Substitutions in a minibinder against an SgcJ/EcaC family oxidoreductase

The target was an SgcJ/EcaC family oxidoreductase from Actinomycetes.

Target sequence: MVGLFERQAATWNAGDAAGYAACFTLDAEYVTWVGTRYRGRADIERSHAALFRRFLRGTTMRWEIISVRTLAGGTAVVLTRGDVAKPRPRRLTRVQTYVVVDSPEGLQVASFHNTRRRPLIESLSFRAAPQTRPAG

Starting binder: GSSRSERLRRAVREGNYEALIEVASELIEAQENGEDVADDFKVIIRYLAKNGASLADLEEFEDLVEDNDAKGLADFLRRMQRRQR

The two are predicted to dock like this:
């Protein structure tokens, strides 16, 4: 599990779109924090090749596993904190869900969904409706 | 001598935007240095929400805080002050 995330970060940090996309299954679902959906490894590679030349150039990825929940068939749901920034993230402002499968090529991501936390606005909701606070 | 949190609570209690801008700048600097100042920013966003800030205003505030944009935050708070009239 950790090796998959290390490989993902290493390929991102190198600007290696092909290596980054190889962390994903051929038919992977990929949703960015702004809601853009890429469908399949080829779409992930093509989009990130362009991004690594422009907006993502020089960025590094940091990540932290929050939880791993093993399901049947060698599938796991992994929650992470993460972020990318130049030269590197000082805070991890994204919460992410990964569906990880055990494939013939090793562990790969079948689905990725990125979310940006809004803790200040969230605090207004928790104050107005305390029942919405997470239990734990 | 007043702590930063004490100066913040007084600024919001009195509606003193000059003091609020000063404390907000200090909070950004502290956050850049790795200090956990989230509770202080929650005091500010609550004040803004009670005093006419729209959802878009609150989103702009949180973006500026996330980006450690001290100049942008000061400019934002001056705009909020002008709307109080």
């Amino acid at each position: 599990m950790v090796g998959l995330f290390e490989r993902q970060a290493a390929t991102w940090n190198a600007g290696d779109a092909a290596g980054y996309a190889a962390c994903f299954t051929l038919d992977a679902e990929y949703v960015t924090w702004v809601g853009t959906r890429y469908r399949g490894r080829a779409d992930i590679e093509r989009s990130h090749a362009a991004l690594f030349r422009r907006f993502l150039r020089g960025t590094t990825m940091r990540w932290e596993i929050i939880s791993v929940r093993t399901l049947a068939g060698g599938t796991a749901v992994v929650l992470t904190r993460g972020d990318v920034a130049k030269p590197r993230p000082r805070r991890l402002t994204r919460v992410q869900t990964y569906v990880v499968v055990d494939s013939p090529e090793g562990l790969q991501v079948a689905s990725f969904h990125n979310t940006r936390r809004r803790p200040l606005i969230e605090s207004l909701s928790f104050r107005a409706a305390p029942q919405t606070r997470p239990a734990g | 001598g007043s702590s930063r949190s004490e100066r913040l609570r007084r600024a919001v209690r009195e509606g003193n935007y000059e003091a609020l801008i000063e404390v907000a700048s200090e909070l950004i600097e502290a956050q850049e240095n790795g200090e956990d100042v989230a509770d202080d920013f929650k005091v500010i966003i609550r004040y803004l929400a009670k005093n006419g800030a729209s959802l878009a205003d609150l989103e702009e505030f949180e973006d500026l805080v996330e980006d450690n944009d001290a100049k942008g935050l000061a400019d934002f708070l001056r705009r909020m002050q002008r709307r109080q009239r």

All structures and binding effects described here were computed, and none was measured.

Trial 1. The starting binder, the first parent, received R46->N, E59->Y and E66->Y. R46 had lain against the target's like-charged R127, and E59 against I121. E66 had formed salt bridges with target R94 and R116 and hydrogen bonds with T93 and, through backbone, R91. Predicted affinity improved, and the variant became the parent. N46 still touched R127, Y59 covered both R118 and I121, and Y66 packed against T93 and R116 while hydrogen-bonding to R94. Tyrosines may suit this arginine-rich surface because their rings can lie along the long side chains, though no substitution could be credited alone.

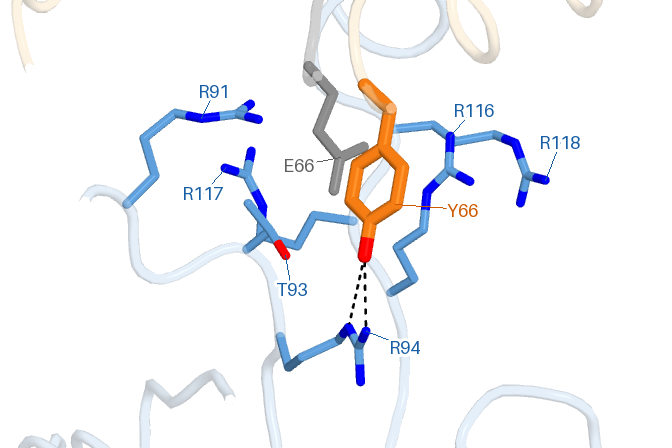
E66->Y near target R91, T93, R94 and R116, with the old side chain gray, the new one orange and target residues blue. The close-ups each come from a single predicted structure, whose polar contacts are dashed; the text follows the consensus of the predictions, so the two can differ.

Trial 2. Next came I45->V, L58->E and E62->Y. I45 had packed against the target's L120, I121 and L124, which L58 bordered. E62 had rested on target R118, P119 and L120 and hydrogen-bonded to the backbone of L120 and I121. Modelled binding deteriorated sharply, and no reliable complex emerged. The target's L120 and I121 lie in the first turn of a helix, whose exposed amides welcome a carboxylate, so tyrosine probably removed a helix cap. A smaller residue at 45 and a charge at 58 may have compounded the loss.

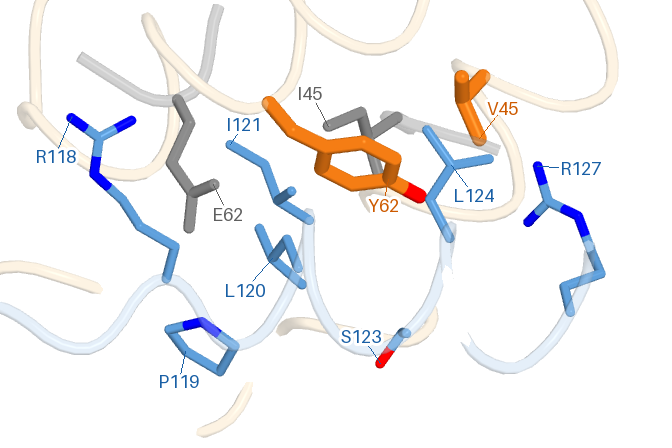
E62->Y and I45->V beside target P119, L120, I121 and L124.

Trial 3. Q31->L, Y59->L and E62->Q replaced the residues touching the target's R91, its R118 and I121, and the start of its helix, respectively. The predicted direction was steeply downward, with the binder no longer placed convincingly. Glutamine keeps glutamate's shape without its charge, which hinted that the cap needed the charge, although the two leucines could also have hurt.

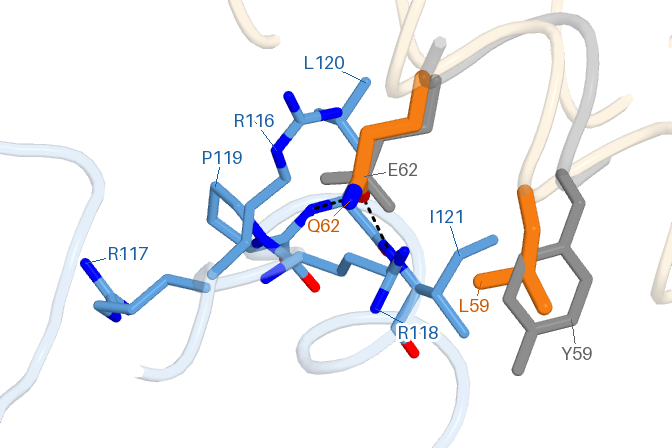
E62->Q and Y59->L with target R118, P119, L120 and I121.

Trial 4. G34->A changed a loop residue that grazed the target's R90, while Y59->M and Y66->L replaced the rings lying on target R118 and I121 and on T93 and R116. This variant was predicted to be a weaker binder than the parent. M59 made only glancing contact, and L66 kept R116 but lost T93 and the bond to R94. The binder's E32 gained a salt bridge to R90, but its E35 approached the target's like-charged E64. Losing the broad tyrosine contacts was a plausible cause.

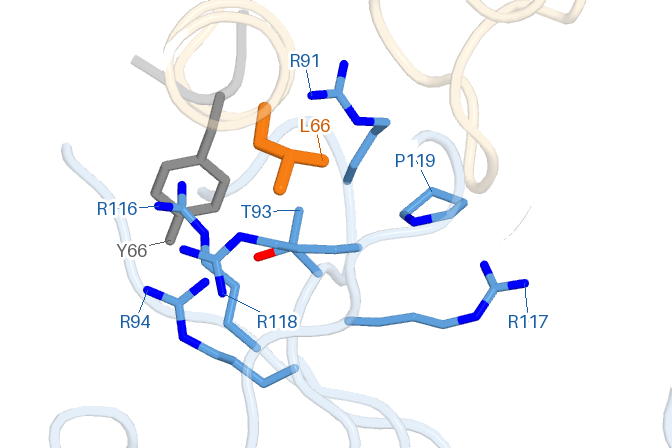
Y66->L among target R91, T93, R94 and R116.

Trial 5. G34->Q, at the fringe of the target's R90, was paired with Y66->E, which returned the residue over target T93, R94 and R116 to its original identity. This form was expected to grip less tightly. Q34 found no lasting contact. E66 recovered its salt bridges but no longer packed along R116 or bonded to R91. Exposed salt bridges may have been worth less than the ring, though losing the loop's glycine could also have mattered.

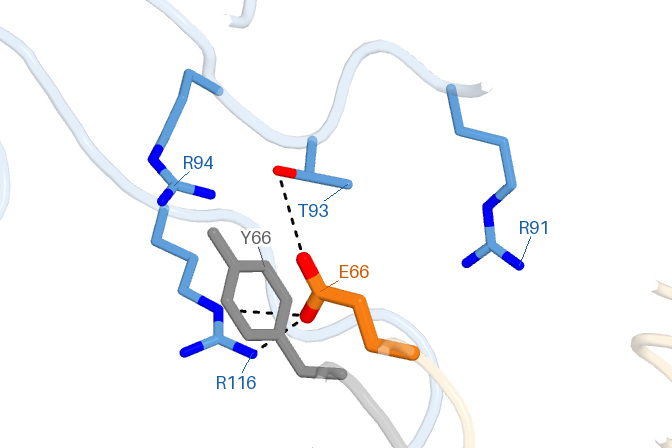
Y66->E facing target R91, T93, R94 and R116.

Trial 6. The substitutions were Q31->E, G34->Q and L58->F. Q31 had leaned on the target's R91, G34 had brushed R90, and L58 had skirted I121 and L124. Computed affinity fell far below the parent's, and the binding mode became uncertain even with E62 intact. Phenylalanine might have crowded the hydrophobic patch, or glutamine strained the loop, but the contacts could not settle it.

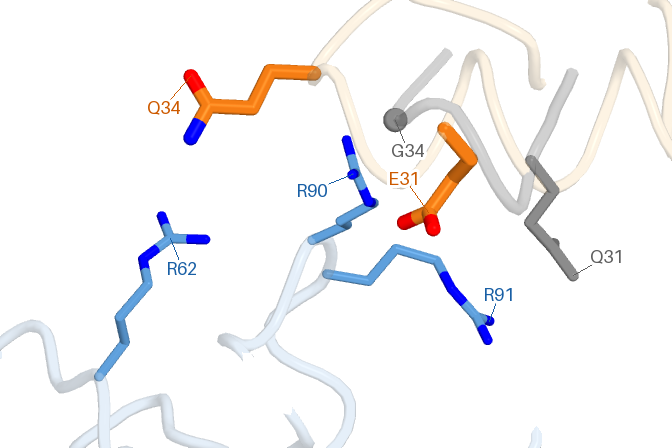
Q31->E and G34->Q, overlaid on the parent's pose, near target R62, R90 and R91.

Trial 7. E32->K, at a residue with a backbone hydrogen bond to the target's R90, was combined with Y59->L and E62->Q, over target R118 to I121. Predicted binding worsened greatly, again without a dependable complex. Since trial 3 shared the last two substitutions, that pair was the likely culprit, though their separate effects remained unknown.

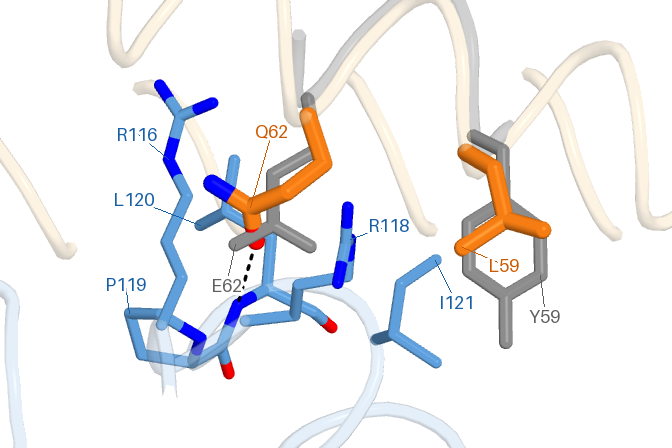
E62->Q and Y59->L beside target R116, R118, L120 and I121.

Trial 8. E32->R and N33->D altered residues that bonded to and grazed the target's R90, respectively, and E62->I replaced the helix cap. The prediction moved sharply downward and gave no trustworthy pose. An isoleucine side chain cannot accept hydrogen bonds, so it would presumably have covered the target's backbone amides without satisfying them.

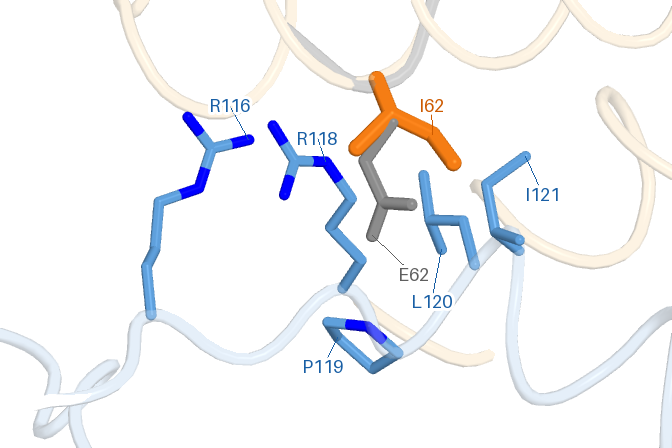
E62->I, overlaid on the parent's pose, at target R118, P119, L120 and I121.

Trial 9. E32->L, N46->I and Y59->K changed the partners of the target's R90, of R127, and of R118 and I121. The result was a weaker binder in the model. L32 left the interface, and K59 kept I121 but lost R118, while I46 added packing against L124. That gain apparently did not cover the losses, and lysine was probably a poor neighbor for the target's R118.

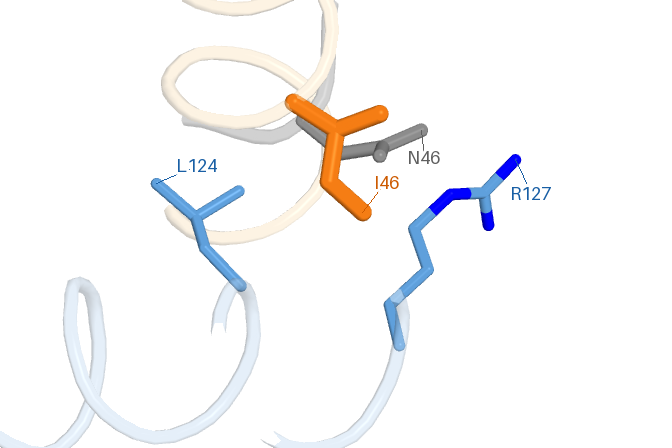
N46->I next to target L124 and R127.

Trial 10. G34->A, near the target's R90, came with A49->D, at a residue packed against target L124, and E62->F, at the cap. This form was predicted to hold far less tightly, with no well-defined placement. Phenylalanine could not cap the helix, and aspartate would have pressed a charge against leucine, so either might have been enough.

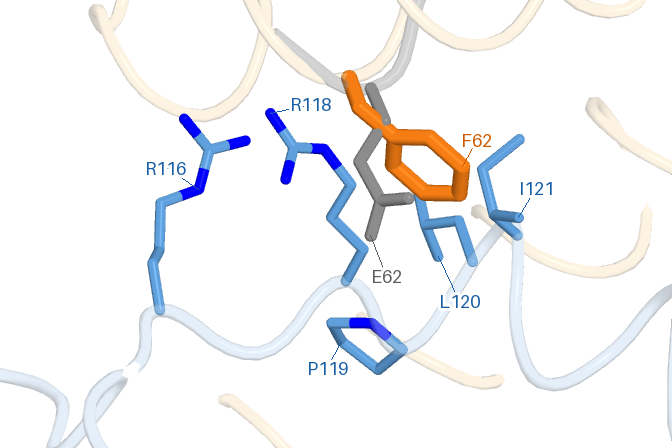
E62->F, overlaid on the parent's pose, against target R118, P119, L120 and I121.

Trial 11. F41->T, E62->R and D63->G followed. F41 and E62 had both touched the target's L120, and D63 had formed salt bridges with R116 and R118. Predicted affinity dropped a long way, and the complex could not be modelled reliably. The substitutions removed a large hydrophobic contact and two acids, and put a positive charge at the positive end of the target's helix, all probably unfavorable.

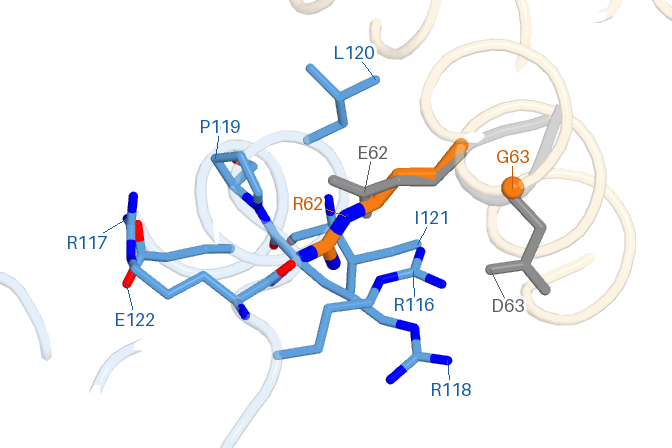
E62->R and D63->G, overlaid on the parent's pose, near target R116, R118 and L120.

Trial 12. E32->K, at the backbone contact with the target's R90, was tried with E62->L and V65->A, whose original side chains both packed against target L120. Computed binding deteriorated severely, leaving no credible pose. Leucine offered similar bulk without hydrogen bonds, again suggesting that packing could not replace the cap, and alanine would have covered less of L120.

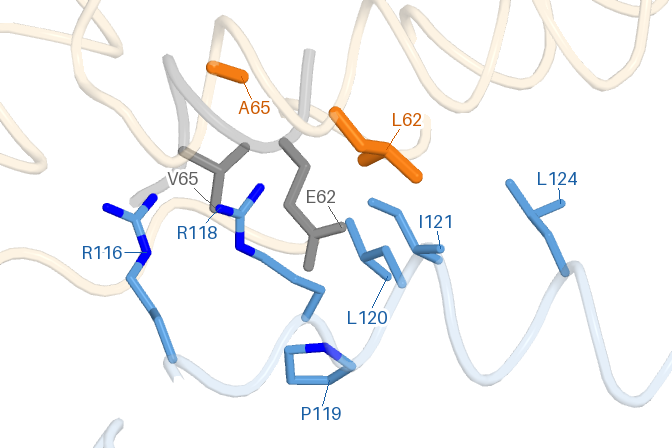
E62->L and V65->A around target P119, L120 and I121.

Trial 13. F41->I, I45->M and E62->K changed residues surrounding the target's L120, with I45 also reaching I121 and L124. The predicted trend was strongly downward, and the binder found no settled position. Charge reversal at the cap seemed the likeliest cause, so little could be concluded about the two hydrophobic swaps.

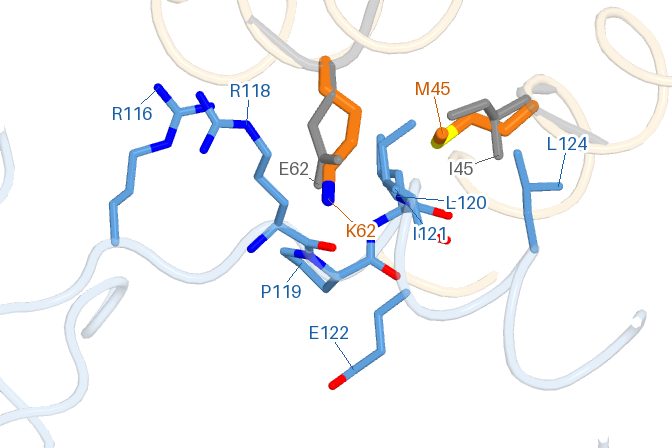
E62->K and I45->M, overlaid on the parent's pose, with target L120, I121 and L124.

Trial 14. E32->K was paired with A38->T. E32 had made the backbone hydrogen bond with the target's R90, and A38 had just reached L120. The variant was predicted to bind more strongly and became the parent. K32 only grazed R90, while T38 packed against the target's P119. Threonine probably extended the hydrophobic contact, although a contribution from lysine could not be excluded.

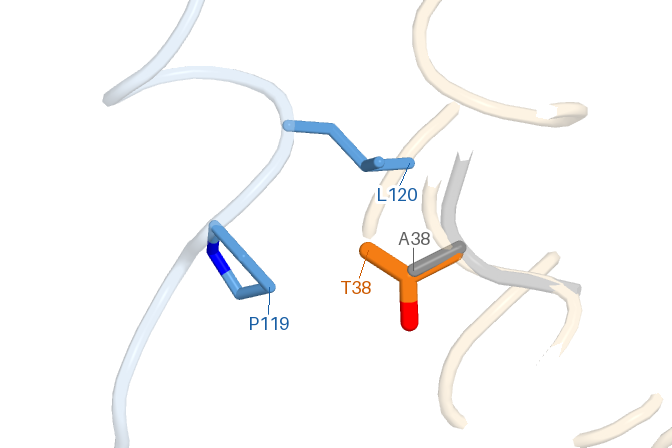
A38->T beside target P119 and L120.

Trial 15. The new parent received K32->F, I45->L and Y59->R. K32 had been marginal to the target's R90, I45 had spanned L120, I121 and L124, and Y59 had covered R118 and I121. The modelled grip was much looser. F32 regained the backbone bond, but L45 lost I121, and R59 lost R118 and scarcely reached I121. Uncovering the target's I121 from both sides was a likely reason.

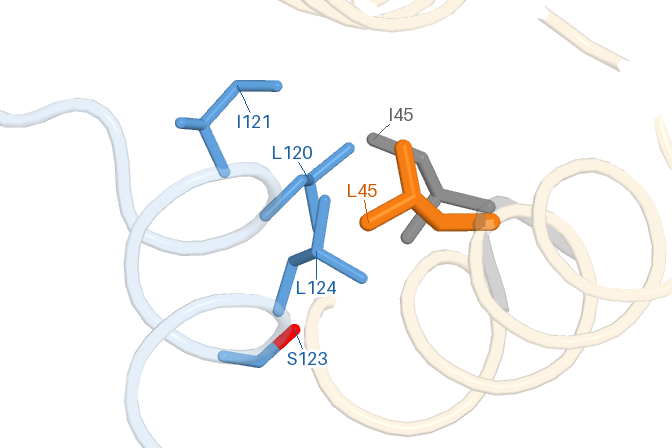
I45->L against target L120, I121, S123 and L124.

Trial 16. S2->A lay away from the interface, while N46->R replaced a residue that in this parent packed against and hydrogen-bonded to the target's R127. Predicted affinity showed no real departure from the parent, which was retained. R46 added packing against target L124 but brought a like charge near R127, and these effects may have cancelled. This suggested that the gain in trial 1 owed more to the tyrosines.

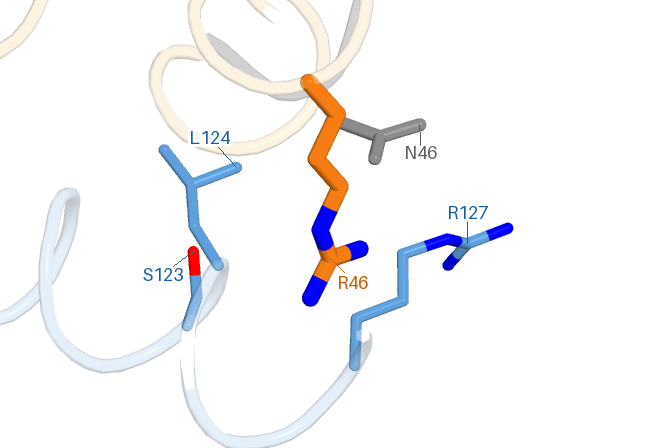
N46->R near target S123, L124 and R127.

Trial 17. L58->I and Y66->F were both conservative substitutions. L58 now packed against the target's L124, and Y66 lay on T93 and R116 with a hydrogen bond to R94. Binding was predicted to deteriorate greatly. I58 touched both I121 and L124, and F66 kept the ring's packing but lost the bond to R94. The missing hydroxyl probably mattered, but L66 had also lacked it with a milder decline, so a β-branched residue in the binder's helix at 58 may have added to the cost.

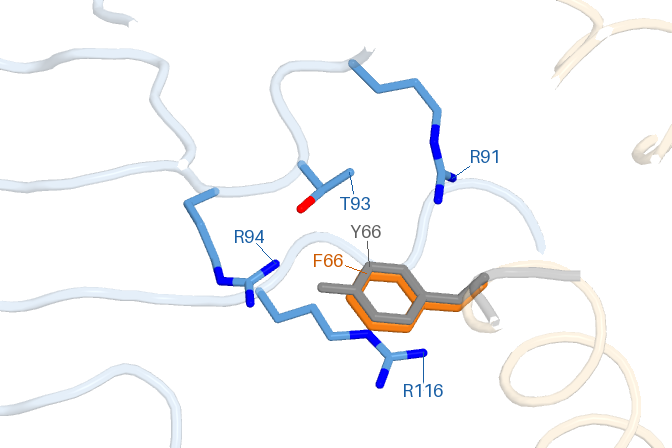
Y66->F with target R91, T93, R94 and R116.

Trial 18. S3->G, N51->S and N68->E changed residues that had no persistent contact with the target. The computed direction was upward, and all were carried forward. G3 and S51 remained outside the interface, but E68 formed salt bridges with the target's R90 and R91, and the binder's Q31 and K32 gained backbone hydrogen bonds with R90. The new acid probably secured this basic loop, though it was not tested alone.

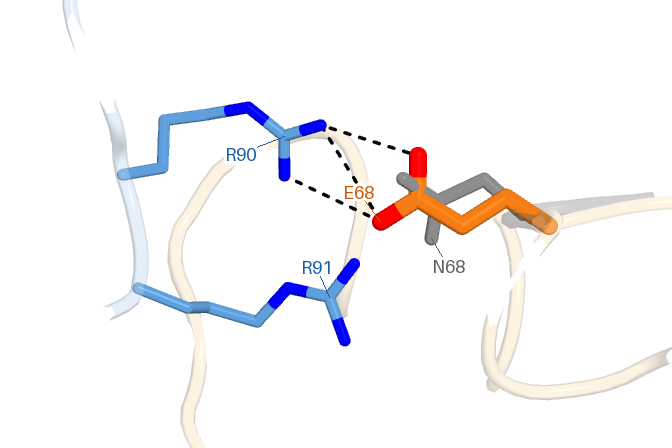
N68->E with target R90 and R91.

The trial 18 variant was the best overall, with a confidently modelled interface and much better predicted binding than the start. It carried S3->G, E32->K, A38->T, R46->N, N51->S, E59->Y, E66->Y and N68->E.

Final binder: GSGRSERLRRAVREGNYEALIEVASELIEAQKNGEDVTDDFKVIINYLAKSGASLADLYEFEDLVYDEDAKGLADFLRRMQRRQR

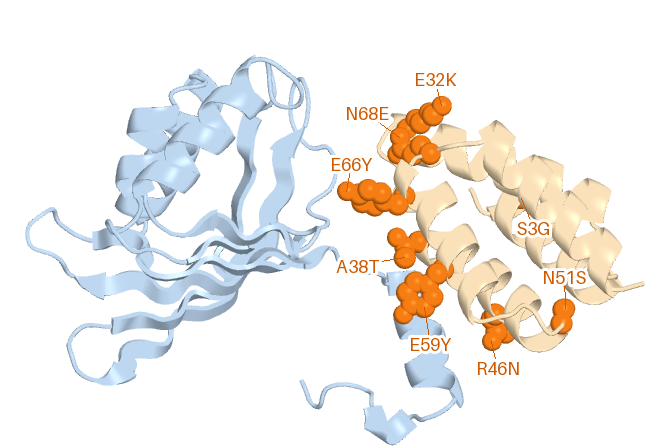
The final complex, with the target pale blue, the binder pale orange and side chains that differ from the start as orange spheres.

The predictions favored a binder that capped one short target helix, covered its hydrophobic face and engaged the arginines beside it. Glutamate at binder position 62 appeared central, bonding to the backbone of target L120 and I121. Every variant that replaced it lost a reliable pose, although each also carried other substitutions. Around it, the binder's F41, I45, A49, L58, F61 and V65 covered target L120, I121 and L124, and T38 reached P119.

On the basic surface, the predictions favored tyrosines at binder positions 59 and 66, with acids at 63, facing target R116 and R118, and at 68, facing R90 and R91. Position 46 accepted asparagine or arginine. They argued against replacing E62 or either tyrosine, and more tentatively against reshaping I45 or L58 or putting charge against the target's hydrophobic patch.